A lysine near the end of a helix marks this site on a bacterial four-helix bundle protein. Its charged tip can pair with an acid, while its long stem extends a nonpolar surface formed by neighboring isoleucines. The binder is a nanobody of 118 residues. Every structure and every judgment of binding here is computed, and none is measured.

Target sequence: MGEEKENIIVDKSYAFALRVIKLYKYLTLEQREFVLAKQLLRSGTSIGANVEEAIAASSKADFVHKLNIAAKEARETSYWLRLLKDSQYIPENAFDSIHEDCLEIRKIISKILITMKSNS

Starting nanobody: EVQLQASGGGLVQPGGSLRLSCAASGITGSVLMRSWYRQAPGKQREVVATIVLGIPPLYQDSVEGRFTISRDMAKNTVYLQMNSLKPEDTAVYFCNADLVSRLDIDYWGQGTQVTVSS

Here is the predicted structure of the unmutated complex.
């Protein structure tokens, strides 16, 4: 049987933010990369922050707006992760794992936004 | 196998009410959304109401205040209470489910006809 879930996008985006924080610590403490790491931290933790604001929205328009911001932050996070991988600051297996989580969040947000706009 | 079964359509006069039901079976895993769509003759299918897990229900502007989507977790059933029906609500109504594990698959129920005419 399935497990009980309260809010899938809130839970996944929070868990992702914790993984981003762990990657930030690795980049700064072990790789001594500070500039891209800070960009990743900001964008990666902003996804969940905007999801939380969307949950608290007082209108459908505000909800859609906040979720669009979260989607933008997720695309930016994917970009930083790809840069960090391709510049060899993070191992490929670590990248694959965290990037898959980012892509999953992007797909979930995209599906919600498409449904909110759907006429098909 | 995931199956959705919509029911409760019918013929009503303007101002009337109907309650649609969509029973689900075969769902294994997390459900992201349960939605009601409708398709009027010659028009594209459009979303009417959606329950997203953990979020208050979302409605198309034209039905807000008149339609209420609700969920019975024990029966795995979603309802659409349609009040103050208007002729423009005439359509085939479909229920839909989106599962987190397979967002690339659309799970649709059979349509149920709602006709609002004087």
């Amino acid at each position: 049987m399935g497990e009980e879930k309260e809010n899938i996008i809130v839970d996944k985006s929070y868990a992702f933010a914790l993984r981003v924080i762990k990657l930030y610590k690795y980049l700064t403490l072990e790789q001594r990369e500070f500039v891209l790491a800070k960009q990743l931290l900001r964008s990666g933790t902003s996804i969940g922050a905007n999801v939380e604001e969307a949950i608290a929205a007082s209108s459908k328009a505000d909800f859609v707006h906040k979720l669009n911001i979260a989607a933008k932050e997720a695309r930016e996070t994917s970009y930083w992760l790809r840069l960090l991988k391709d510049s060899q600051y993070i191992p490929e297996n670590a990248f694959d794992s965290i990037h898959e989580d980012c892509l999953e969040i992007r797909k979930i947000i995209s599906k919600i936004l498409i449904t909110m706009k759907s006429n098909s | 196998e995931v199956q959705l079964q919509a029911s409760g359509g019918g013929l009503v006069q303007p101002g009337g009410s109907l309650r649609l039901s969509c029973a689900a079976s075969g769902i294994t895993g997390s459900v992201l959304m349960r939605s009601w769509y409708r398709q009027a003759p010659g028009k594209q299918r459009e979303v009417v109401a959606t329950i997203v897990l953990g979020i208050p229900p979302l409605y198309q502007d034209s039905v807000e205040g008149r339609f209420t989507i609700s969920r019975d977790m024990a029966k795995n059933t979603v309802y659409l209470q349609m009040n103050s029906l208007k002729p423009e609500d005439t359509a085939v109504y479909f229920c839909n489910a989106d599962l987190v594990s397979r967002l690339d698959i659309d799970y649709w129920g059979q349509g149920t006809q709602v006709t609002v005419s004087s």

Numbering runs sequentially along each chain, not by an antibody scheme. The lysine is target K111, and the starting binder pairs it with D98 and D106 of CDR3. All mutations are in the binder, and each variant is compared with its parent, the best design up to that point.

The first variant combines M33F and L53G. In the parent, M33 of CDR1 lies against target K111, I112 and T115, and L53 of CDR2 against target E6 and I8. All told, the variant is predicted to bind more weakly. It has no reliable pose, so the cost cannot be divided between the added ring and the lost leucine.

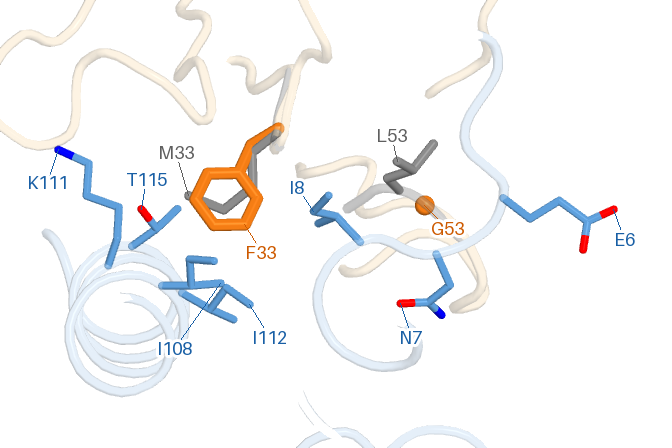
M33F and L53G overlaid on the parent's pose near target E6, I8, K111 and I112, with old side chains gray, new ones orange and target residues blue. Here and below, any dashes link polar atoms that lie close in one sampled model; only those that persist from model to model count as bonds in the text.

M33F is next paired with I55V, which shortens a CDR2 residue touching the target's own I55 and F63. This binder is expected to underperform the parent by a wide margin, and its placement is uncertain. The shared mutation suggests that a rigid ring fits poorly where flexible methionine lay, although M33F is never tested alone.

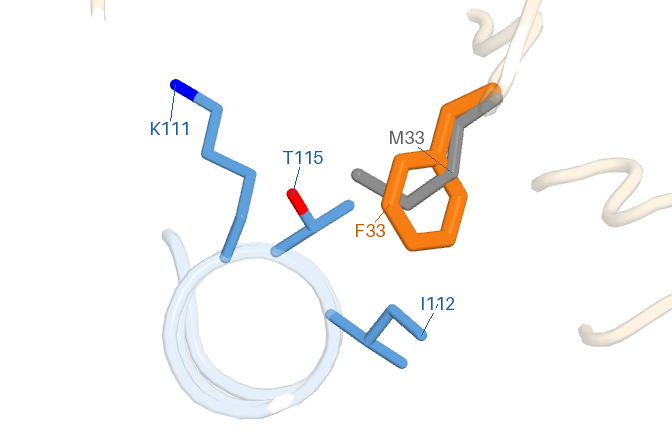
M33F overlaid on the parent's pose beside target K111, I112 and T115.

G29K adds a side chain at a CDR1 position with no steady contact, while L58I rebranches a CDR2 leucine resting on target F63 and M116. The variant's predicted grip is far looser than before. No dependable complex emerges; either the loss of glycine's flexibility or the altered shape at 58 could be responsible.

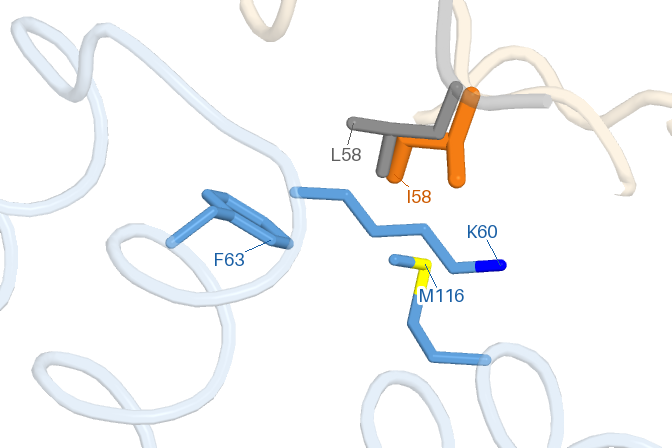
L58I with target K60, F63 and M116.

P56K replaces a CDR2 proline that makes no steady contact, and D98N neutralizes an aspartate salt-bridged to target K111. The binder carrying both outperforms the parent in predicted binding and takes its place. K56 hydrogen-bonds to the backbone of target A57, and N98 still packs on K111. Binder L58 also reaches target K60, while binder R71 and M73 engage target E6. The new contacts may outweigh the lost bridge, especially as D106 still pairs with the lysine.

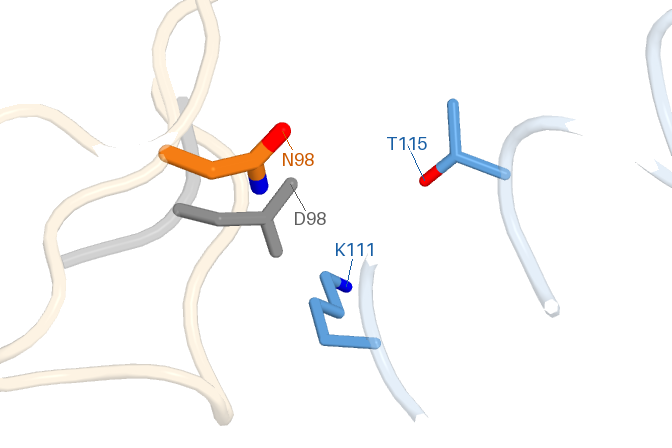
D98N with target K111 and T115.

V52T puts a hydroxyl on a CDR2 residue touching target I112, and L103G strips a CDR3 leucine from target K107, I108 and K111. Overall, the variant is computed to bind much more weakly, with no trustworthy pose. Both mutations remove nonpolar surface facing the same helix, a plausible joint cause.

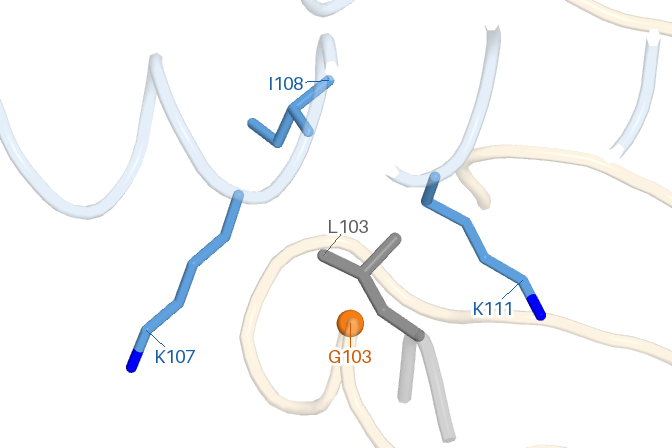
L103G with target K107, I108 and K111.

I27R changes a CDR1 residue without steady contacts, and L32G removes a side chain spanning target I108, K111 and I112. This binder is predicted to fall far short of the parent. Its position is unresolved, but an empty space over the isoleucines is the likelier explanation.

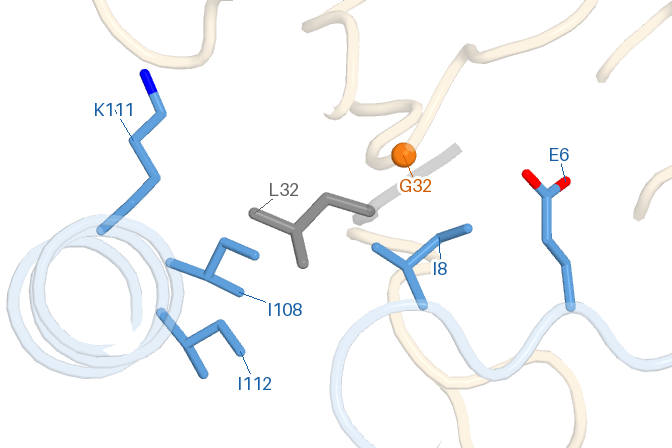
L32G with target I108, K111 and I112.

G29I enlarges the noncontacting CDR1 glycine, and K56L replaces the lysine bonded to the backbone of target A57. The modelled grip is much looser than before, and the binder finds no settled position. Leucine cannot supply a side-chain hydrogen bond, though a bulky residue at 29 may also strain its loop.

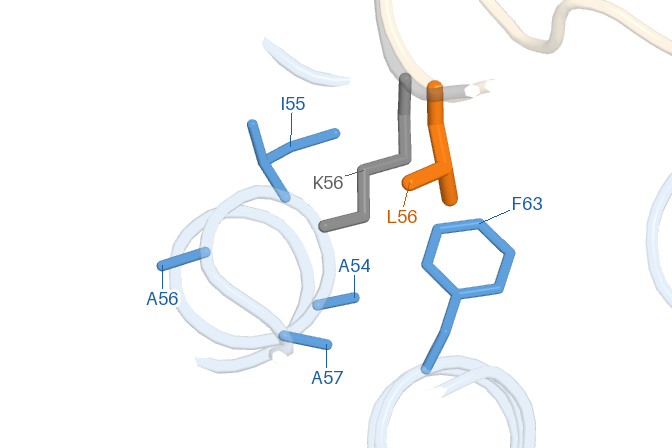
K56L with target I55, A57 and F63.

I27G removes a side chain with no steady target contact, and D106N neutralizes the remaining acid paired with target K111. The resulting binder roughly matches the parent in predicted binding, and the parent is retained. N106 hydrogen-bonds to K111, as does the backbone of binder L103. Binder L53 gains target I8, while R71 and M73 release target E6. Neutral polar partners appear able to serve the lysine here.

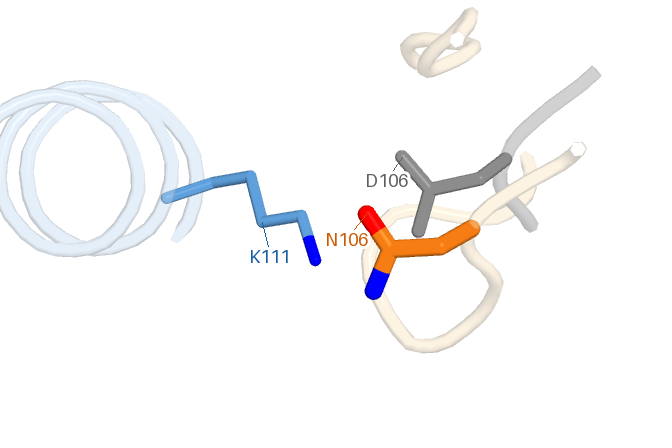
D106N with target K111.

G29P stiffens CDR1 at the same glycine, and L53I reshapes a leucine that now only grazes target N7. Taken together, they are predicted to weaken binding greatly, and no pose is convincing. Every replacement of G29 accompanies a large loss, hinting that the loop needs glycine, but each comes with a second mutation.

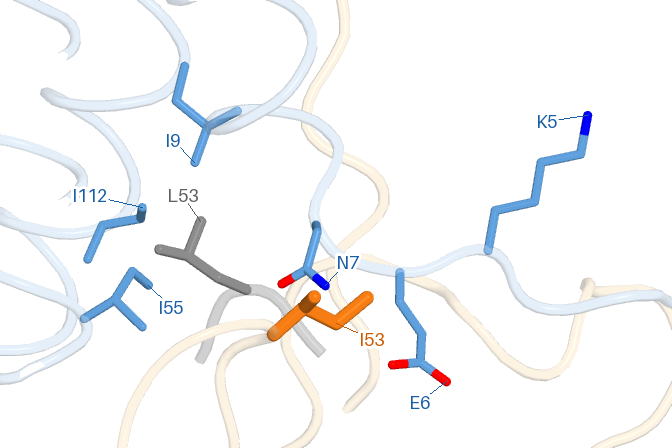
L53I overlaid on the parent's pose near target K5, E6 and N7.

S30K alters a CDR1 serine touching target I8, and L32P replaces the leucine over target I108, K111 and I112. The binder is expected to underperform the parent. Its pose shifts: K30 forms a salt bridge with target E6 and binder D61 with target K60, but P32 has no steady contact and binder M33 leaves target T115. The added charge pairs apparently do not repay the lost packing.

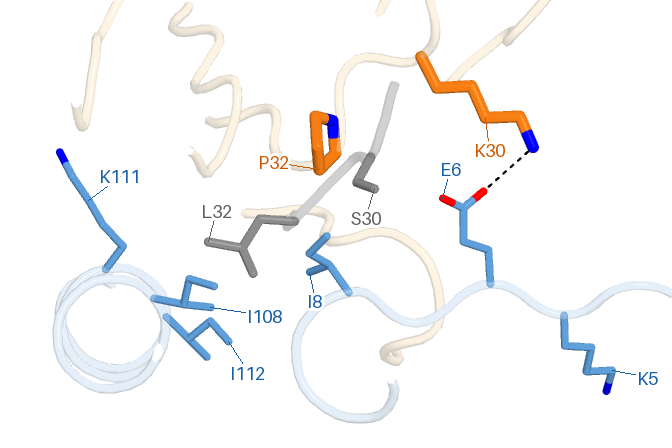
L32P and S30K with target E6, I8, I108 and I112.

L32V shortens that same leucine, while R34K exchanges a basic CDR1 residue that has no steady contact. The variant's computed grip is looser than before. V32 keeps target I108 and I112 but misses K111, and K34 gains a salt bridge with target E4. Together with the glycine and proline variants, this suggests that leucine's full reach matters.

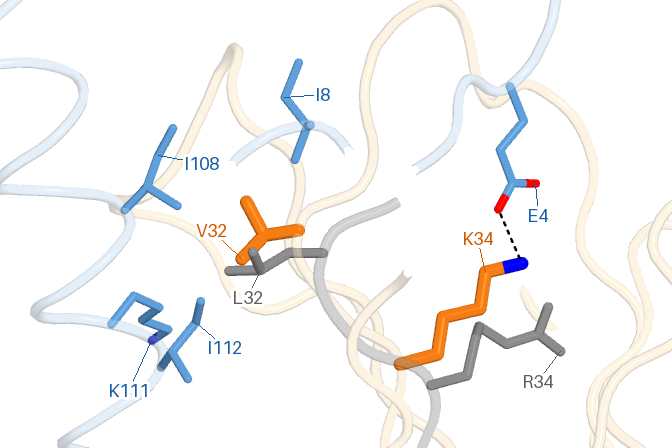
L32V and R34K with target E4, I108, K111 and I112.

L53G removes the side chain grazing target N7, and L58V shortens the leucine on target K60, F63 and M116. This binder surpasses the parent in predicted binding and succeeds it. V58 keeps the same partners, G53 bonds backbone to backbone with target N7, and binder K56 adds a bond to the backbone of target I55. Framework Q44 and R45 reach target S120. Smaller side chains may let CDR2 settle closer. The earlier loss with L53G may therefore reflect M33F or the different parent.

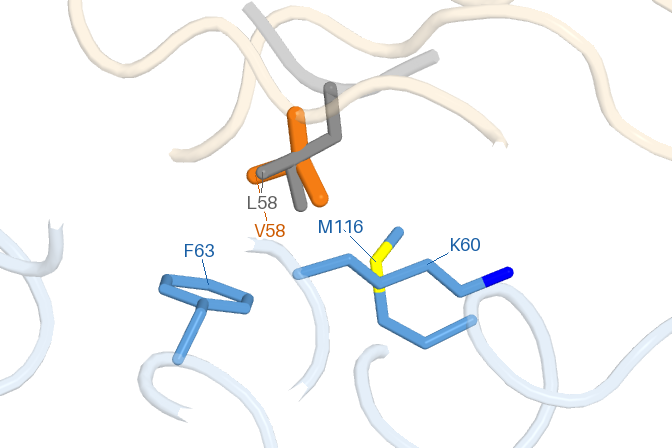
L58V with target K60, F63 and M116.

I55T makes polar a binder residue that now rests on target N7, and P57E replaces a CDR2 proline without steady contacts. All told, the variant is predicted to bind more strongly, and it becomes the parent. T55 packs on target E6 and N7 and hydrogen-bonds to N7. The backbone of binder V52 also bonds to N7, while G53 moves its backbone pairing to target I8. Threonine seems suited to this polar loop, though E57, still without a steady contact, may help by freeing the binder's backbone.

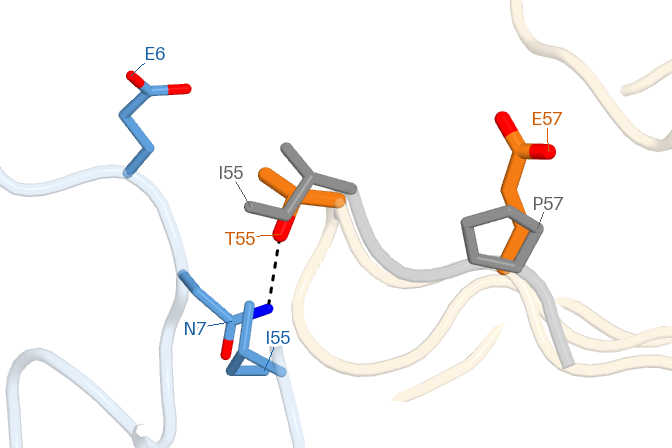
I55T and P57E with target E6, N7 and I55.

V58P replaces the valine on target K60, F63 and M116, and D106E lengthens the acid paired with target K111. The binder is computed to trail the parent badly, with no credible pose. Proline may distort the end of CDR2, but this pair alone cannot establish that.

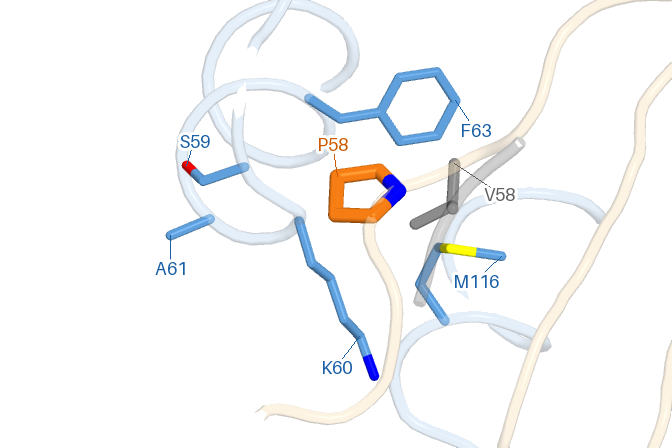
V58P overlaid on the parent's pose beside target K60, F63 and M116.

D106E is then combined with G54L, at a CDR2 glycine that only brushes target N7. The predicted grip is looser than before. E106 preserves the salt bridge with target K111, and L54 packs on target E6 and bonds to its backbone. However, binder G53 and T55 lose their bonds to target I8 and N7, which suggests that leucine disturbs the loop's fit.

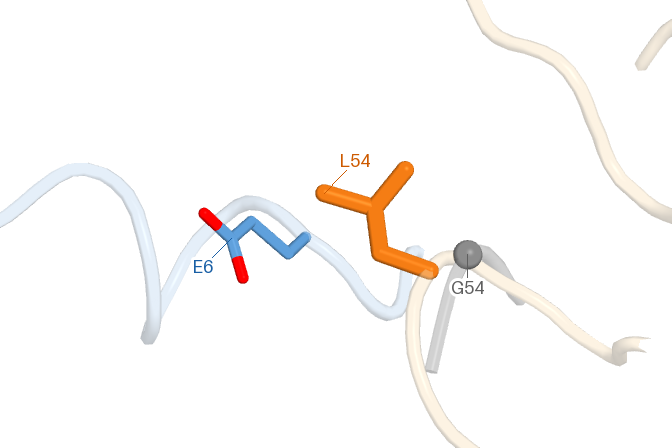
G54L with target E6.

V58W and L103W introduce large rings, one facing target K60, F63 and M116, the other target K107, I108 and K111. This binder falls far below the parent in predicted binding. W58 adds target S59, but W103 loses K111, binder T50 leaves target M116, and the backbone bonds of binder V52 and G53 to target N7 and I8 disappear. The rings probably hold the surfaces apart.

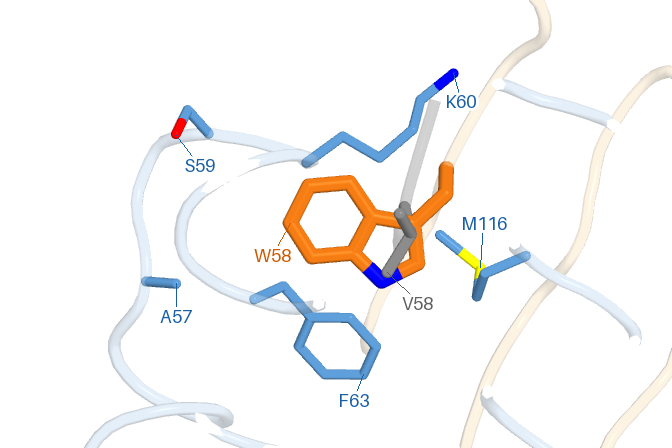
V58W with target S59, K60, F63 and M116.

The best design carries L53G, I55T, P56K, P57E, L58V and D98N. It is predicted to bind far better than the starting nanobody, with a confidently modelled interface.

Final nanobody: EVQLQASGGGLVQPGGSLRLSCAASGITGSVLMRSWYRQAPGKQREVVATIVGGTKEVYQDSVEGRFTISRDMAKNTVYLQMNSLKPEDTAVYFCNANLVSRLDIDYWGQGTQVTVSS

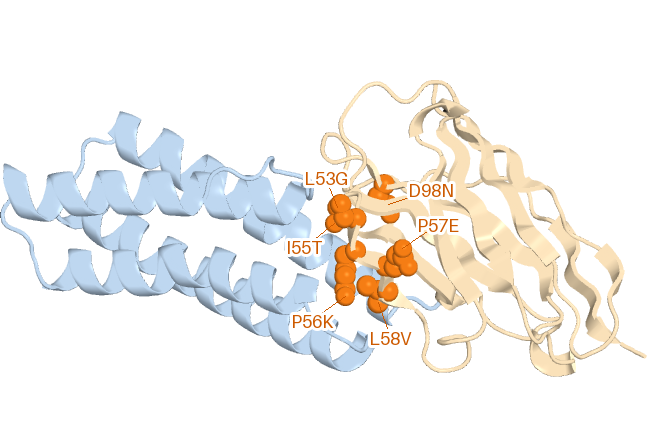
The final complex, with the target pale blue, the binder pale orange and the mutated side chains as orange spheres.

The predictions favor medium-sized nonpolar side chains against the target's helices. Binder L32, M33 and L103 cover the stretch from target K107 to T115, V52 meets target F63 and I112, and V58 rests on target F63 and M116. Target K111 wants packing along its stem and a polar partner at binder position 106, where a charge appears optional.

Around target E6, N7 and I8, the models favor a compact CDR2 that offers hydrogen bonds, with glycines at 53 and 54 and threonine at 55. Binder K56 supplies a donor for the backbone of target I55 and A57. With the caution that all mutations come in pairs, the predictions argue against aromatic rings at binder positions 33, 58 and 103, shrinking L32 or L103, replacing G29 or G54, and trading nonpolar packing for peripheral salt bridges.